# Design review: a nanobody against a deazaflavin-dependent oxidoreductase

The starting design is a 118-residue nanobody modelled against a bacterial deazaflavin-dependent oxidoreductase of the nitroreductase family. All structures and outcomes here are computed predictions, and experiments could show something different.

Target sequence: MPVRAMAAGSGRDHSAGLRSAAMTNESSQESSQKGLSQKVEMEWETPSHDQIIEISRGHVMGMEMSDDDAVWCVAGMHHVLLHTIGRRSGDEHKVALPFWRDADGHRIVVGSFAGSTSDPSWVLNLRNREANPRVKVRIQGGMFWSEHVVLDGGPERDALWAALLEDRAWYADYQAKTDRVIPLVRLAETEAITD

Starting design: QVQLVESGGGLVQPGGSLRLSCAASGFSIRSYFMIWVRQAPGKGPEWIAYILGLVSVIRDDSTKGRFTISRDNAKNTLYLQMTSLKPEDTALYYCARVDIYRPLKIYRGPGTQVTVSS

Backbone model:
């Protein structure tokens, strides 16, 4: 499954105001008994790994069929469709990823994998520079080649992580679930792809 | 004050049909990944269908061709049309909103019971 690097609440330079949804309530078990029809509080749970994979595949399918904001700006976060070449198979893989913009306006995608103990496959593919010296990135209404940079650690990664957390604090929760350093990837627009 | 309220369940004979509804309030279903989940007695929850944008998928092979997911954005309502019902379709059916990007959560309604029995 392509993992999003989730869950980056990214936006096209406008995401700062979209982080907080006022639309949350916990659900209640009492109203599940038919016949009361009272206001029902929603229950929530963390998706499983397999559920995350299934959702991501559905998202890619939607992005390939439409330029609608409903698929490119999910839950208030803008996304890219990242193409990678499988490091073992040589096959093309596609993953839907929300992005965050750094201070210079570059798109950053996050290899959080919801706090999983392992890096997502798309990160592993990007580390294979022979297979992925540059990657194709589709955005809403466009496409470009990116000579991507994987930031696995060090001062630059840590500075970007700190800035990300100021905007999207929930990534701290993902980091708390794992001992791995969650990688960041910069997807600079190296060359526009025109048909 | 996000809410999902399912309806339309009930007792039905094998071969019958039901249409489940999920009325959503406090958010627009157009902007979210929406799913139907069922949980049969003694089994874990099973995702059976989902919808995002123009894409809809029936996940479970045993329900392909019999179940259809749809939505009416103007009414903010999600639907599951079920036909050719079988006893193994007996379950509690929930709709859910999936927030896969911030934070990673599935929000569920209380469910509606579907019972398929002679």
């Amino acid at each position: 499954m392509p993992v999003r690097a989730m869950a980056a609440g990214s936006g096209r330079d406008h995401s700062a105001g979209l982080r907080s949804a006022a639309m949350t309530n916990e659900s209640s078990q009492e109203s599940s008994q038919k016949g009361l029809s009272q206001k029902v509080e929603m229950e929530w749970e963390t998706p499983s790994h397999d559920q995350i994979i299934e959702i991501s595949r559905g998202h890619v399918m939607g992005m390939e069929m439409s330029d609608d904001d409903a698929v490119w700006c999910v839950a208030g976060m803008h996304h890219v469709l990242l193409h990678t070449i499988g490091r073992r198979s040589g096959d093309e893989h596609k993953v839907a990823l929300p992005f965050w913009r750094d201070a210079d306006g570059h798109r950053i995608v996050v290899g959080s994998f919801a706090g999983s103990t392992s890096d997502p496959s798309w990160v592993l593919n990007l580390r294979n520079r022979e297979a992925n010296p540059r990657v194709k990135v589709r955005i809403q209404g466009g496409m470009f080649w990116s000579e991507h940079v994987v930031l696995d650690g060090g001062p630059e990664r840590d500075a970007l992580w700190a800035a990300l957390l100021e905007d999207r604090a929930w990534y701290a929760d993902y980091q708390a679930k794992t001992d791995r350093v969650i990688p960041l990837v910069r997807l600079a627009e190296t060359e526009a792809i025109t048909d | 004050q996000v809410q999902l309220v399912e309806s339309g369940g009930g007792l039905v004979q094998p071969g019958g049909s039901l249409r489940l509804s999920c009325a959503a309030s406090g958010f627009s279903i157009r902007s979210y990944f929406m799913i139907w989940v069922r949980q049969a007695p003694g089994k874990g929850p099973e995702w059976i269908a989902y919808i995002l944008g123009l894409v809809s998928v029936i996940r479970d092979d045993s329900t392909k061709g019999r179940f259809t997911i749809s939505r009416d954005n103007a009414k903010n309502t999600l639907y599951l049309q079920m036909t050719s019902l079988k006893p193994e379709d007996t379950a509690l059916y929930y709709c859910a909103r999936v927030d896969i990007y911030r934070p990673l959560k599935i929000y569920r309604g209380p469910g509606t019971q579907v019972t398929v029995s002679s």

Numbering runs sequentially along each chain and follows no antibody scheme. The nanobody lies across the target helix spanning Q51 to M65. Binder F33, W47, V98 and I100 gather around target I55, while CDR2 follows the helix and its R59 forms a salt bridge with target E54. In CDR1, R30 pairs with target D68 and Y32 rests on target A75.

CDR3 reaches target V74, H79, P98 and W170. At the end of that loop, binder I106 and framework R108 form backbone hydrogen bonds with target E45 and E43, respectively. Each candidate is built on and compared with the parent sequence, meaning the best design up to that point.

## CDR1 and CDR2 along the target helix

The F33→R mutation in CDR1 underperforms the parent sequence in silico. Phenylalanine lies against target I55, and arginine keeps that contact while adding a hydrogen bond to target H59. The nanobody moves, however: binder V2 and L4 leave target M42, and binder Y50 no longer rests on target E54. The new bond probably cannot repay the cost of placing a charge in a hydrophobic cluster.

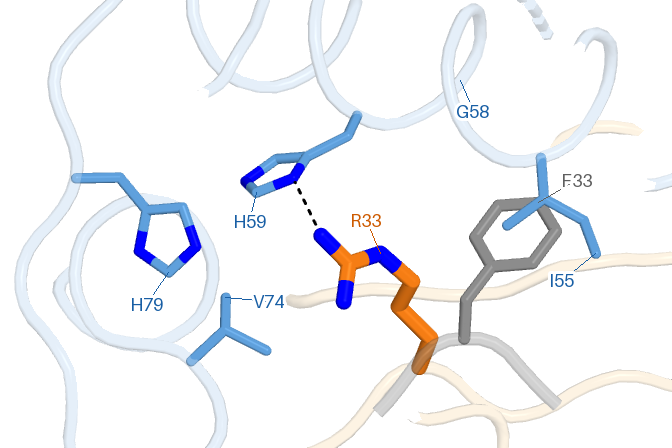
F33→R, with the old side chain in gray, the new one in orange, and target I55, G58, H59, V74 and H79 in blue. Only one of the repeated predictions is pictured each time, with dashes for its possible hydrogen bonds; some don't hold up in repeat predictions, and the text doesn't count them.

With L54→T in CDR2, the candidate underperforms in silico. Leucine only grazes target S66, and threonine, in a shifted pose, is similarly loose against target S66 and D68. These marginal contacts do not explain the loss.

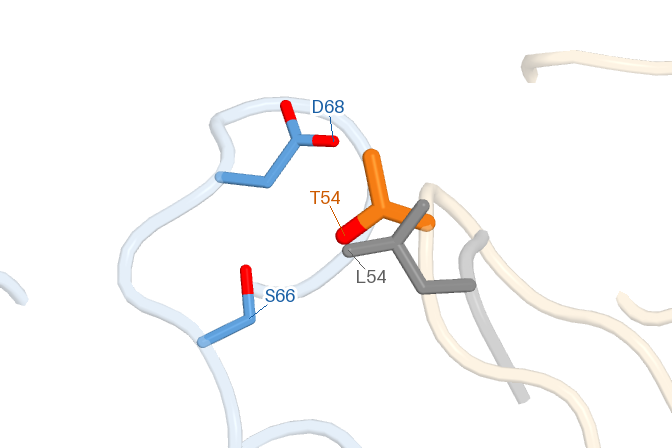
L54→T beside target S66 and D68.

## CDR3 near target W170 and Y174

L104→G in CDR3 outperforms the parent sequence in silico by a wide margin. Leucine contacts target P47, I52 and A114 and makes a backbone hydrogen bond to target Y174. Glycine gives these up and merely brushes target E45 and T46.

As the nanobody resettles, binder I100 gains target I52 and S56, and binder F33 gains target V74, although binder L4, Y50 and V55 lose some packing. Removing the side chain, or freeing the backbone, may let CDR3 seat better against the helix. G104 is carried forward.

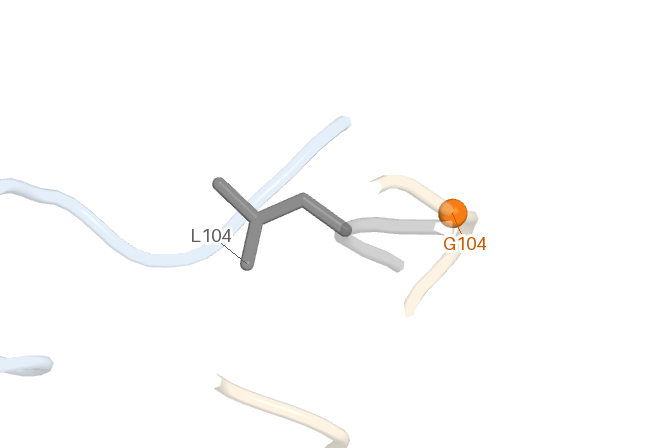
L104→G, with the old binder laid onto the new pose and no target residue near enough to draw.

The neighboring mutation, P103→N, performs about level with the parent sequence in silico. Proline rests on target W170 and Y174, which asparagine hardly reaches. Binder R102 gains contact with target A75 and a backbone hydrogen bond to target W170, while binder I100 loses target I52 and S56. The changes appear to cancel, and P103 stays.

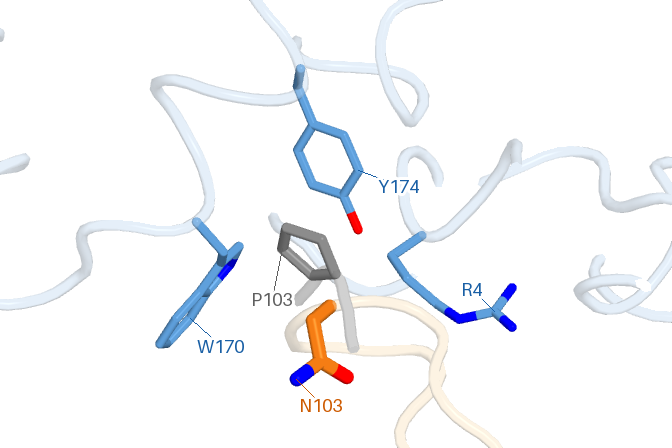
P103→N near target R4, W170 and Y174, with the old binder overlaid on the new pose.

## The helix face and its flanking loops

Introducing L52→Y in CDR2 yields a candidate that underperforms in silico. Both side chains contact target H59, V71 and V74, and tyrosine adds hydrogen bonds to the backbone of target A70 and V71. The pose also changes, which suggests that the larger ring fits this site only by displacing the binder. Extra hydrogen bonds need not improve predicted binding, since polar groups must shed water to form them.

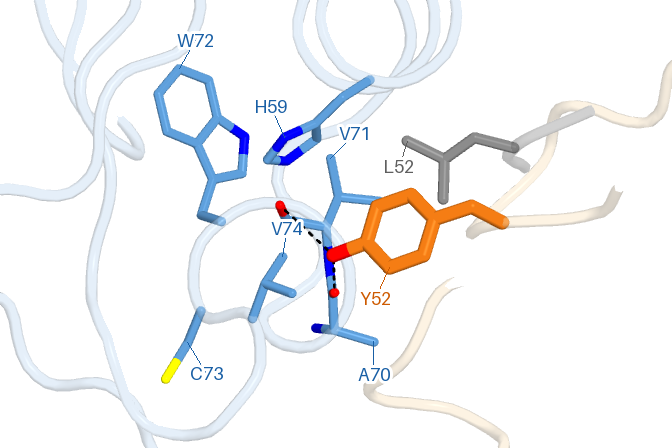
L52→Y among target H59, A70, V71 and V74.

K105→R in CDR3 roughly matches the parent sequence in silico. Lysine skims target W44 and E45, whereas arginine lies against that tryptophan, and the adjusted pose brings binder V55 back to target G62. Arginine's flat, charged group generally suits an aromatic ring, but no clear benefit follows here, so K105 remains.

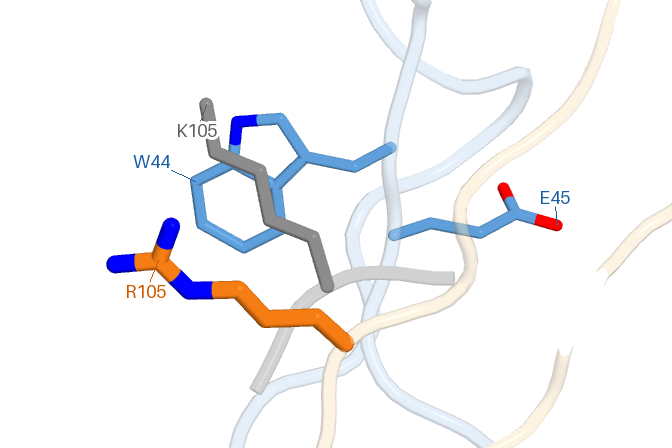
K105→R beside target W44 and E45, with the old binder superposed on the new pose.

The candidate carrying Y32→K in CDR1 underperforms severely in silico. Tyrosine covers target A75, while lysine finds no stable partner. Binder S31 also loses its backbone-to-backbone hydrogen bond with target A75 and touches target A70 in the altered pose. The ring likely does double duty, supplying a flat packing surface and holding the adjacent backbone in position.

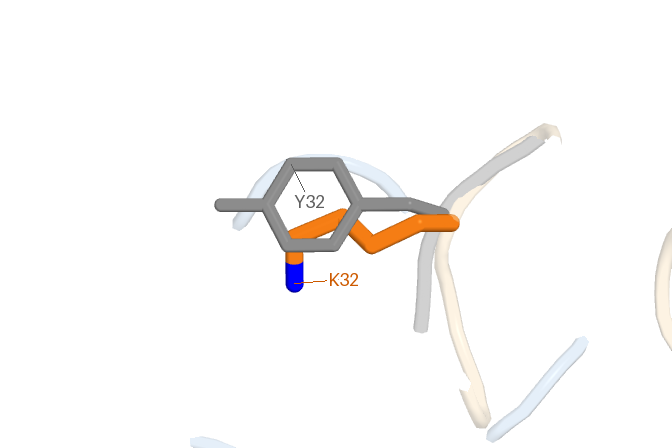
Y32→K, with the old binder laid onto the new pose and no target residue within drawing range.

In CDR2, Y50→K underperforms the parent sequence in silico. Tyrosine lies on target E54 and I55 and hydrogen-bonds to the backbone of that glutamate. Lysine makes only glancing contact with target E54, I55 and G58, and the pose moves. No salt bridge appears despite the nearby negative charge, so ring packing and hydrogen-bond geometry seem more useful here than an opposite charge.

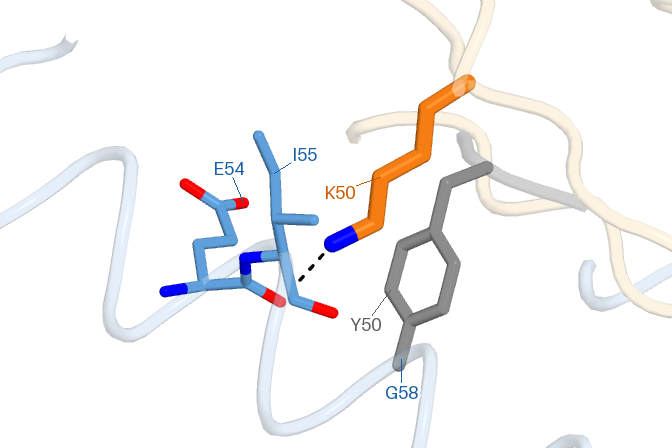
Y50→K facing target E54, I55 and G58.

Together, S31→G in CDR1 and L54→P in CDR2 outperform the parent sequence in silico. Glycine preserves serine's backbone hydrogen bond with target A75. Leucine, which by now touches target M65, gives way to a proline against target S66 and V71. The shifted pose also brings binder Y50 onto target G58 and binder V55 onto target G62.

Glycine may ease the CDR1 backbone and proline may stiffen the CDR2 turn, but neither is tested alone, so the credit belongs to the pair. Both are carried forward.

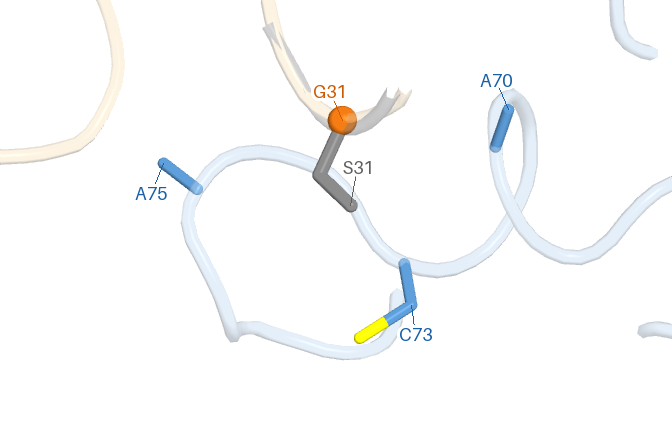
S31→G near target A70, C73 and A75.

V57→F, further along CDR2, outperforms the parent sequence in silico. Valine scarcely reaches target M61, while phenylalanine lies across target G58 and M61. A glycine leaves a shallow hollow on a helix surface, and the ring plausibly fills it. With the accompanying movement, binder L4 regains target M42 and binder W47 meets target E54, while binder Y50 leaves target G58. F57 joins the parent sequence.

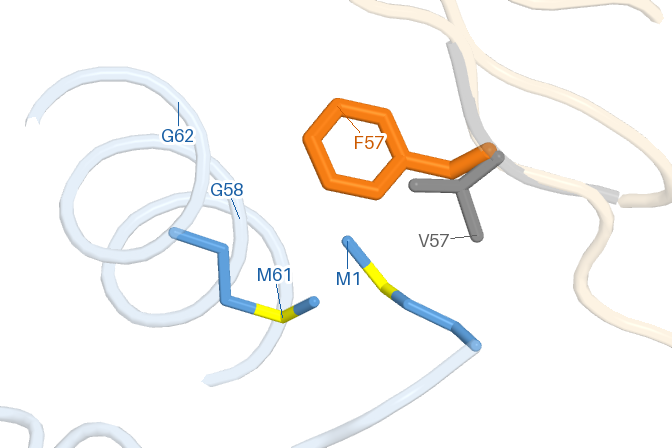
V57→F by target G58, M61 and G62, with the old binder overlaid on the new pose.

## CDR3 and the surfaces around it

Combining I100→L and R102→A in CDR3 gives a candidate that underperforms in silico. Isoleucine spans target I52, I55 and S56, whereas leucine touches target P47 and I55. Arginine hydrogen-bonds to the backbone of target A75 and lies along target M77 and W170, of which alanine retains only the tryptophan contact.

In the new pose, binder Y101 gains a backbone hydrogen bond to target Y174 but loses its packing against target H59, and binder W47 leaves target E54. Either mutation could account for the decline.

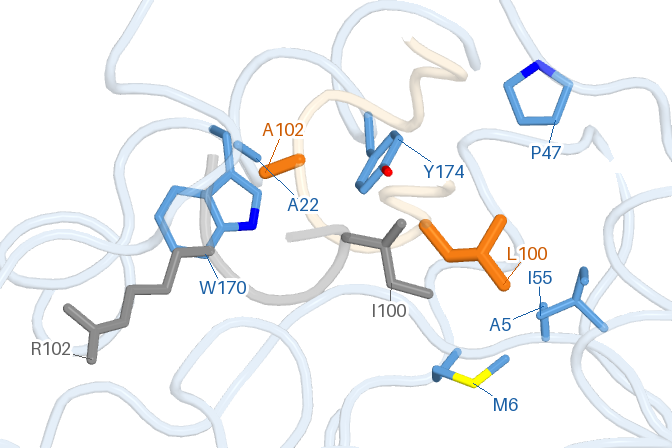
I100→L and R102→A, with target residues including P47, I55, W170 and Y174.

R102→A paired with I106→L underperforms the parent sequence in silico. Alanine again gives up arginine's hydrogen bond and packing, this time only skirting target W170 and Y174. Leucine keeps the backbone bond with target E45 but exchanges target P47 for L18. The nanobody shifts, so that its F33 gains target V74 and its W47 loses target E54. This candidate cannot separate the effects of the two mutations.

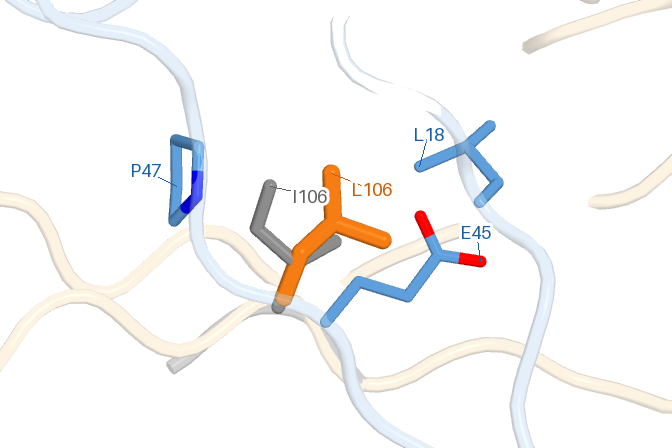
I106→L near target L18, E45 and P47, with the old binder superposed on the new pose.

On its own, I106→L underperforms in silico. The backbone bond with target E45 survives, but the side chain moves from target P47 onto E45, and binder Y101 loses target V74 as the pose changes. Isoleucine branches close to the backbone and favors extended conformations, which may suit this strand-like pairing. The preceding loss therefore cannot be pinned on R102→A.

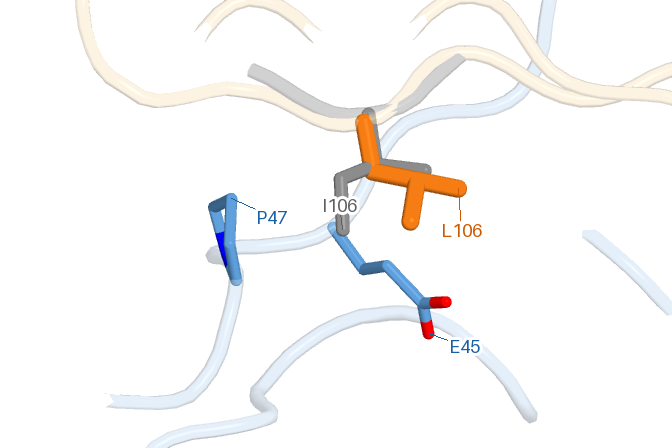
I106→L beside target E45 and P47, with the old binder laid onto the new pose.

With Y32→S in CDR1 and P103→G in CDR3, the candidate underperforms in silico. Serine has no lasting contact where tyrosine covers target A75, and binder G31 loses its backbone bond to that alanine. Glycine trades proline's packing against target W170 for a backbone hydrogen bond to target Y174.

The altered pose brings binder F33 to target V74 and binder R102 against target A75, and takes binder W47 off target E54. The CDR1 changes echo Y32→K and make the missing ring a plausible cause, though P103→G may contribute.

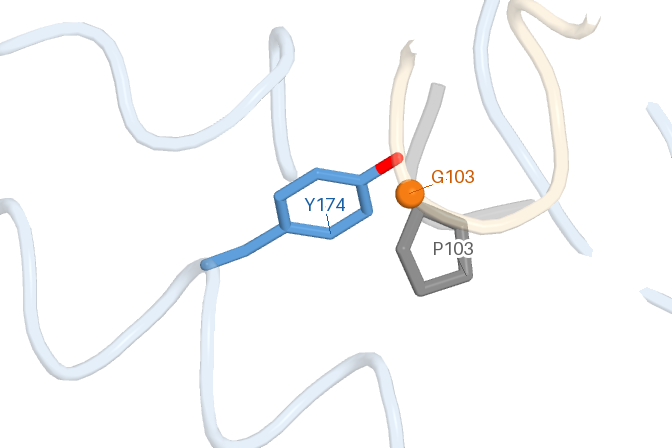
P103→G next to target Y174.

Y101→A in CDR3 underperforms the parent sequence in silico. Tyrosine sits among target H59, V74, H79 and P98 and hydrogen-bonds to target H59. Alanine offers only a backbone hydrogen bond to target W170, and binder I100 slips off target S56 as the nanobody moves. Vacating this pocket is the likely cost.

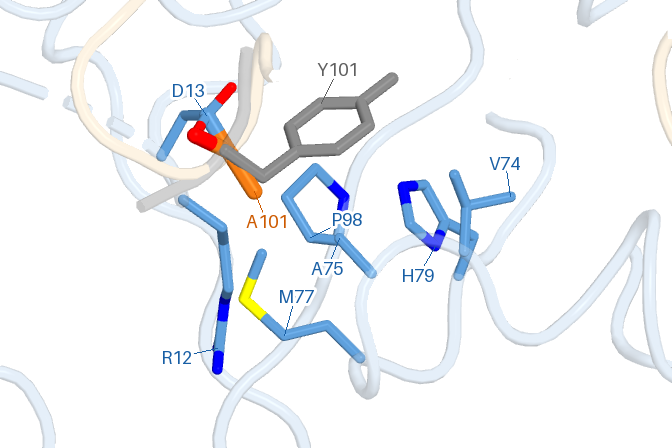
Y101→A, with target residues including V74, M77, H79 and P98.

Made alone, I100→L underperforms in silico. Leucine keeps target I55 but loses target I52 and S56. The rearranged complex gains backbone hydrogen bonds from binder L100 to target Y174 and from binder Y101 to target W170. Binder L52 also reaches target A70, while binder W47 leaves target E54. The gains apparently do not replace isoleucine's fit along the helix, even though the two side chains are the same size.

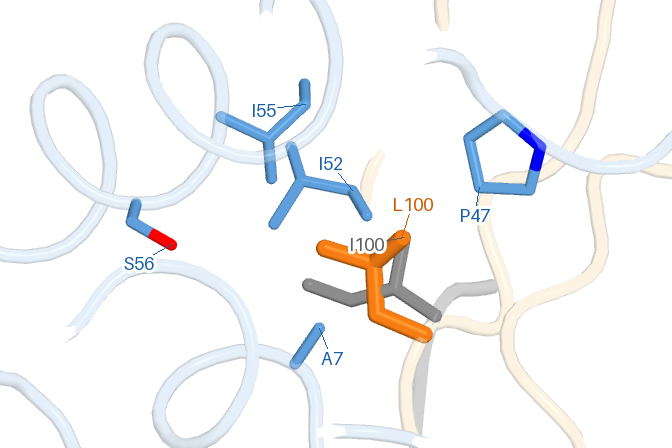
I100→L near target P47, I52, I55 and S56.

The Y101→L candidate underperforms the parent sequence in silico. Leucine touches target M77 and P98 but lacks tyrosine's contacts with target H59, V74 and H79, including the hydrogen bond. As the pose shifts, binder I100 loses target S56 and binder R102 loses its bond to target A75. Taken with the alanine result, this suggests that the pocket rewards tyrosine's reach, ring or hydroxyl beyond simple hydrophobicity.

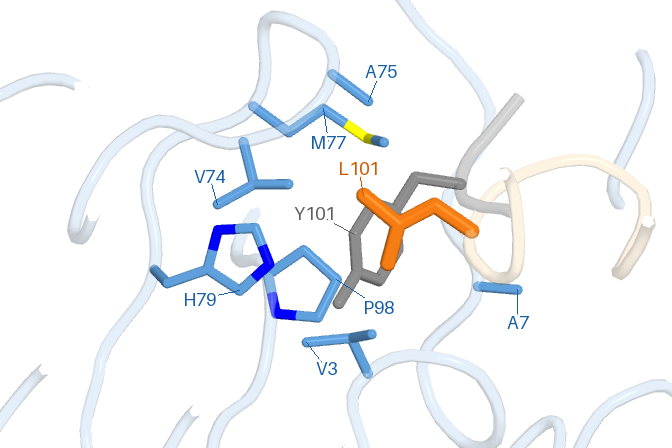
Y101→L among target V74, A75, M77, H79 and P98.

## The whole interface

The best design carries S31→G, L54→P, V57→F and L104→G. It far outperforms the starting design in silico, and its interface is predicted with confidence.

Final design: QVQLVESGGGLVQPGGSLRLSCAASGFSIRGYFMIWVRQAPGKGPEWIAYILGPVSFIRDDSTKGRFTISRDNAKNTLYLQMTSLKPEDTALYYCARVDIYRPGKIYRGPGTQVTVSS

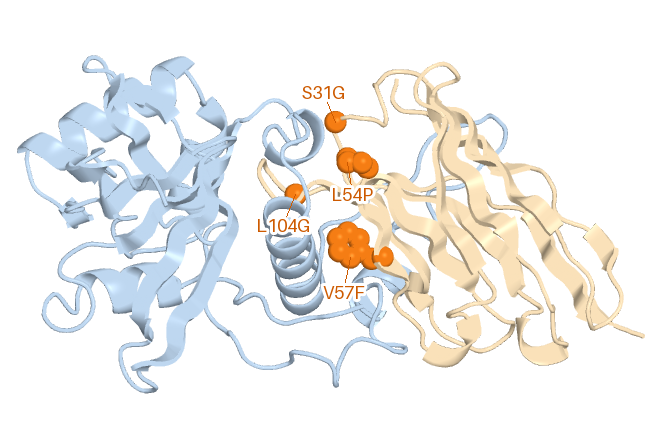
The final complex, with the target in pale blue, the binder in pale orange and side chains that differ from the start as orange spheres.

The predictions favor a binder that covers the target helix with closely fitting hydrophobic and aromatic side chains. Binder F33, Y50 and I100 surround target I55, binder L52 meets target H59, V71 and V74, and binder F57 lays a ring over target G58 and M61. Beside the helix, they favor tyrosine at binder position 101 for the pocket by target H59, and at binder position 32 over target A75, next to the backbone bond from position 31.

Toward the edges, the predictions favor binder I106 against target E45 and P47, glycine over leaucine at position 104, and G31 with P54 as a pair. Binder positions 103 and 105 tolerate asparagine and arginine, respectively. The contribution of binder R102 is never isolated, and the salt bridges from binder R30, R59 and R108 to target D68, E54 and E43 remain untested.

The changes to avoid in the binder, according to these predictions, are positive charges in place of the rings at 32, 33 and 50, tyrosine at 52, threonine at 54, smaller aliphatic residues at 101, and leucine in place of isoleucine at 100 or 106.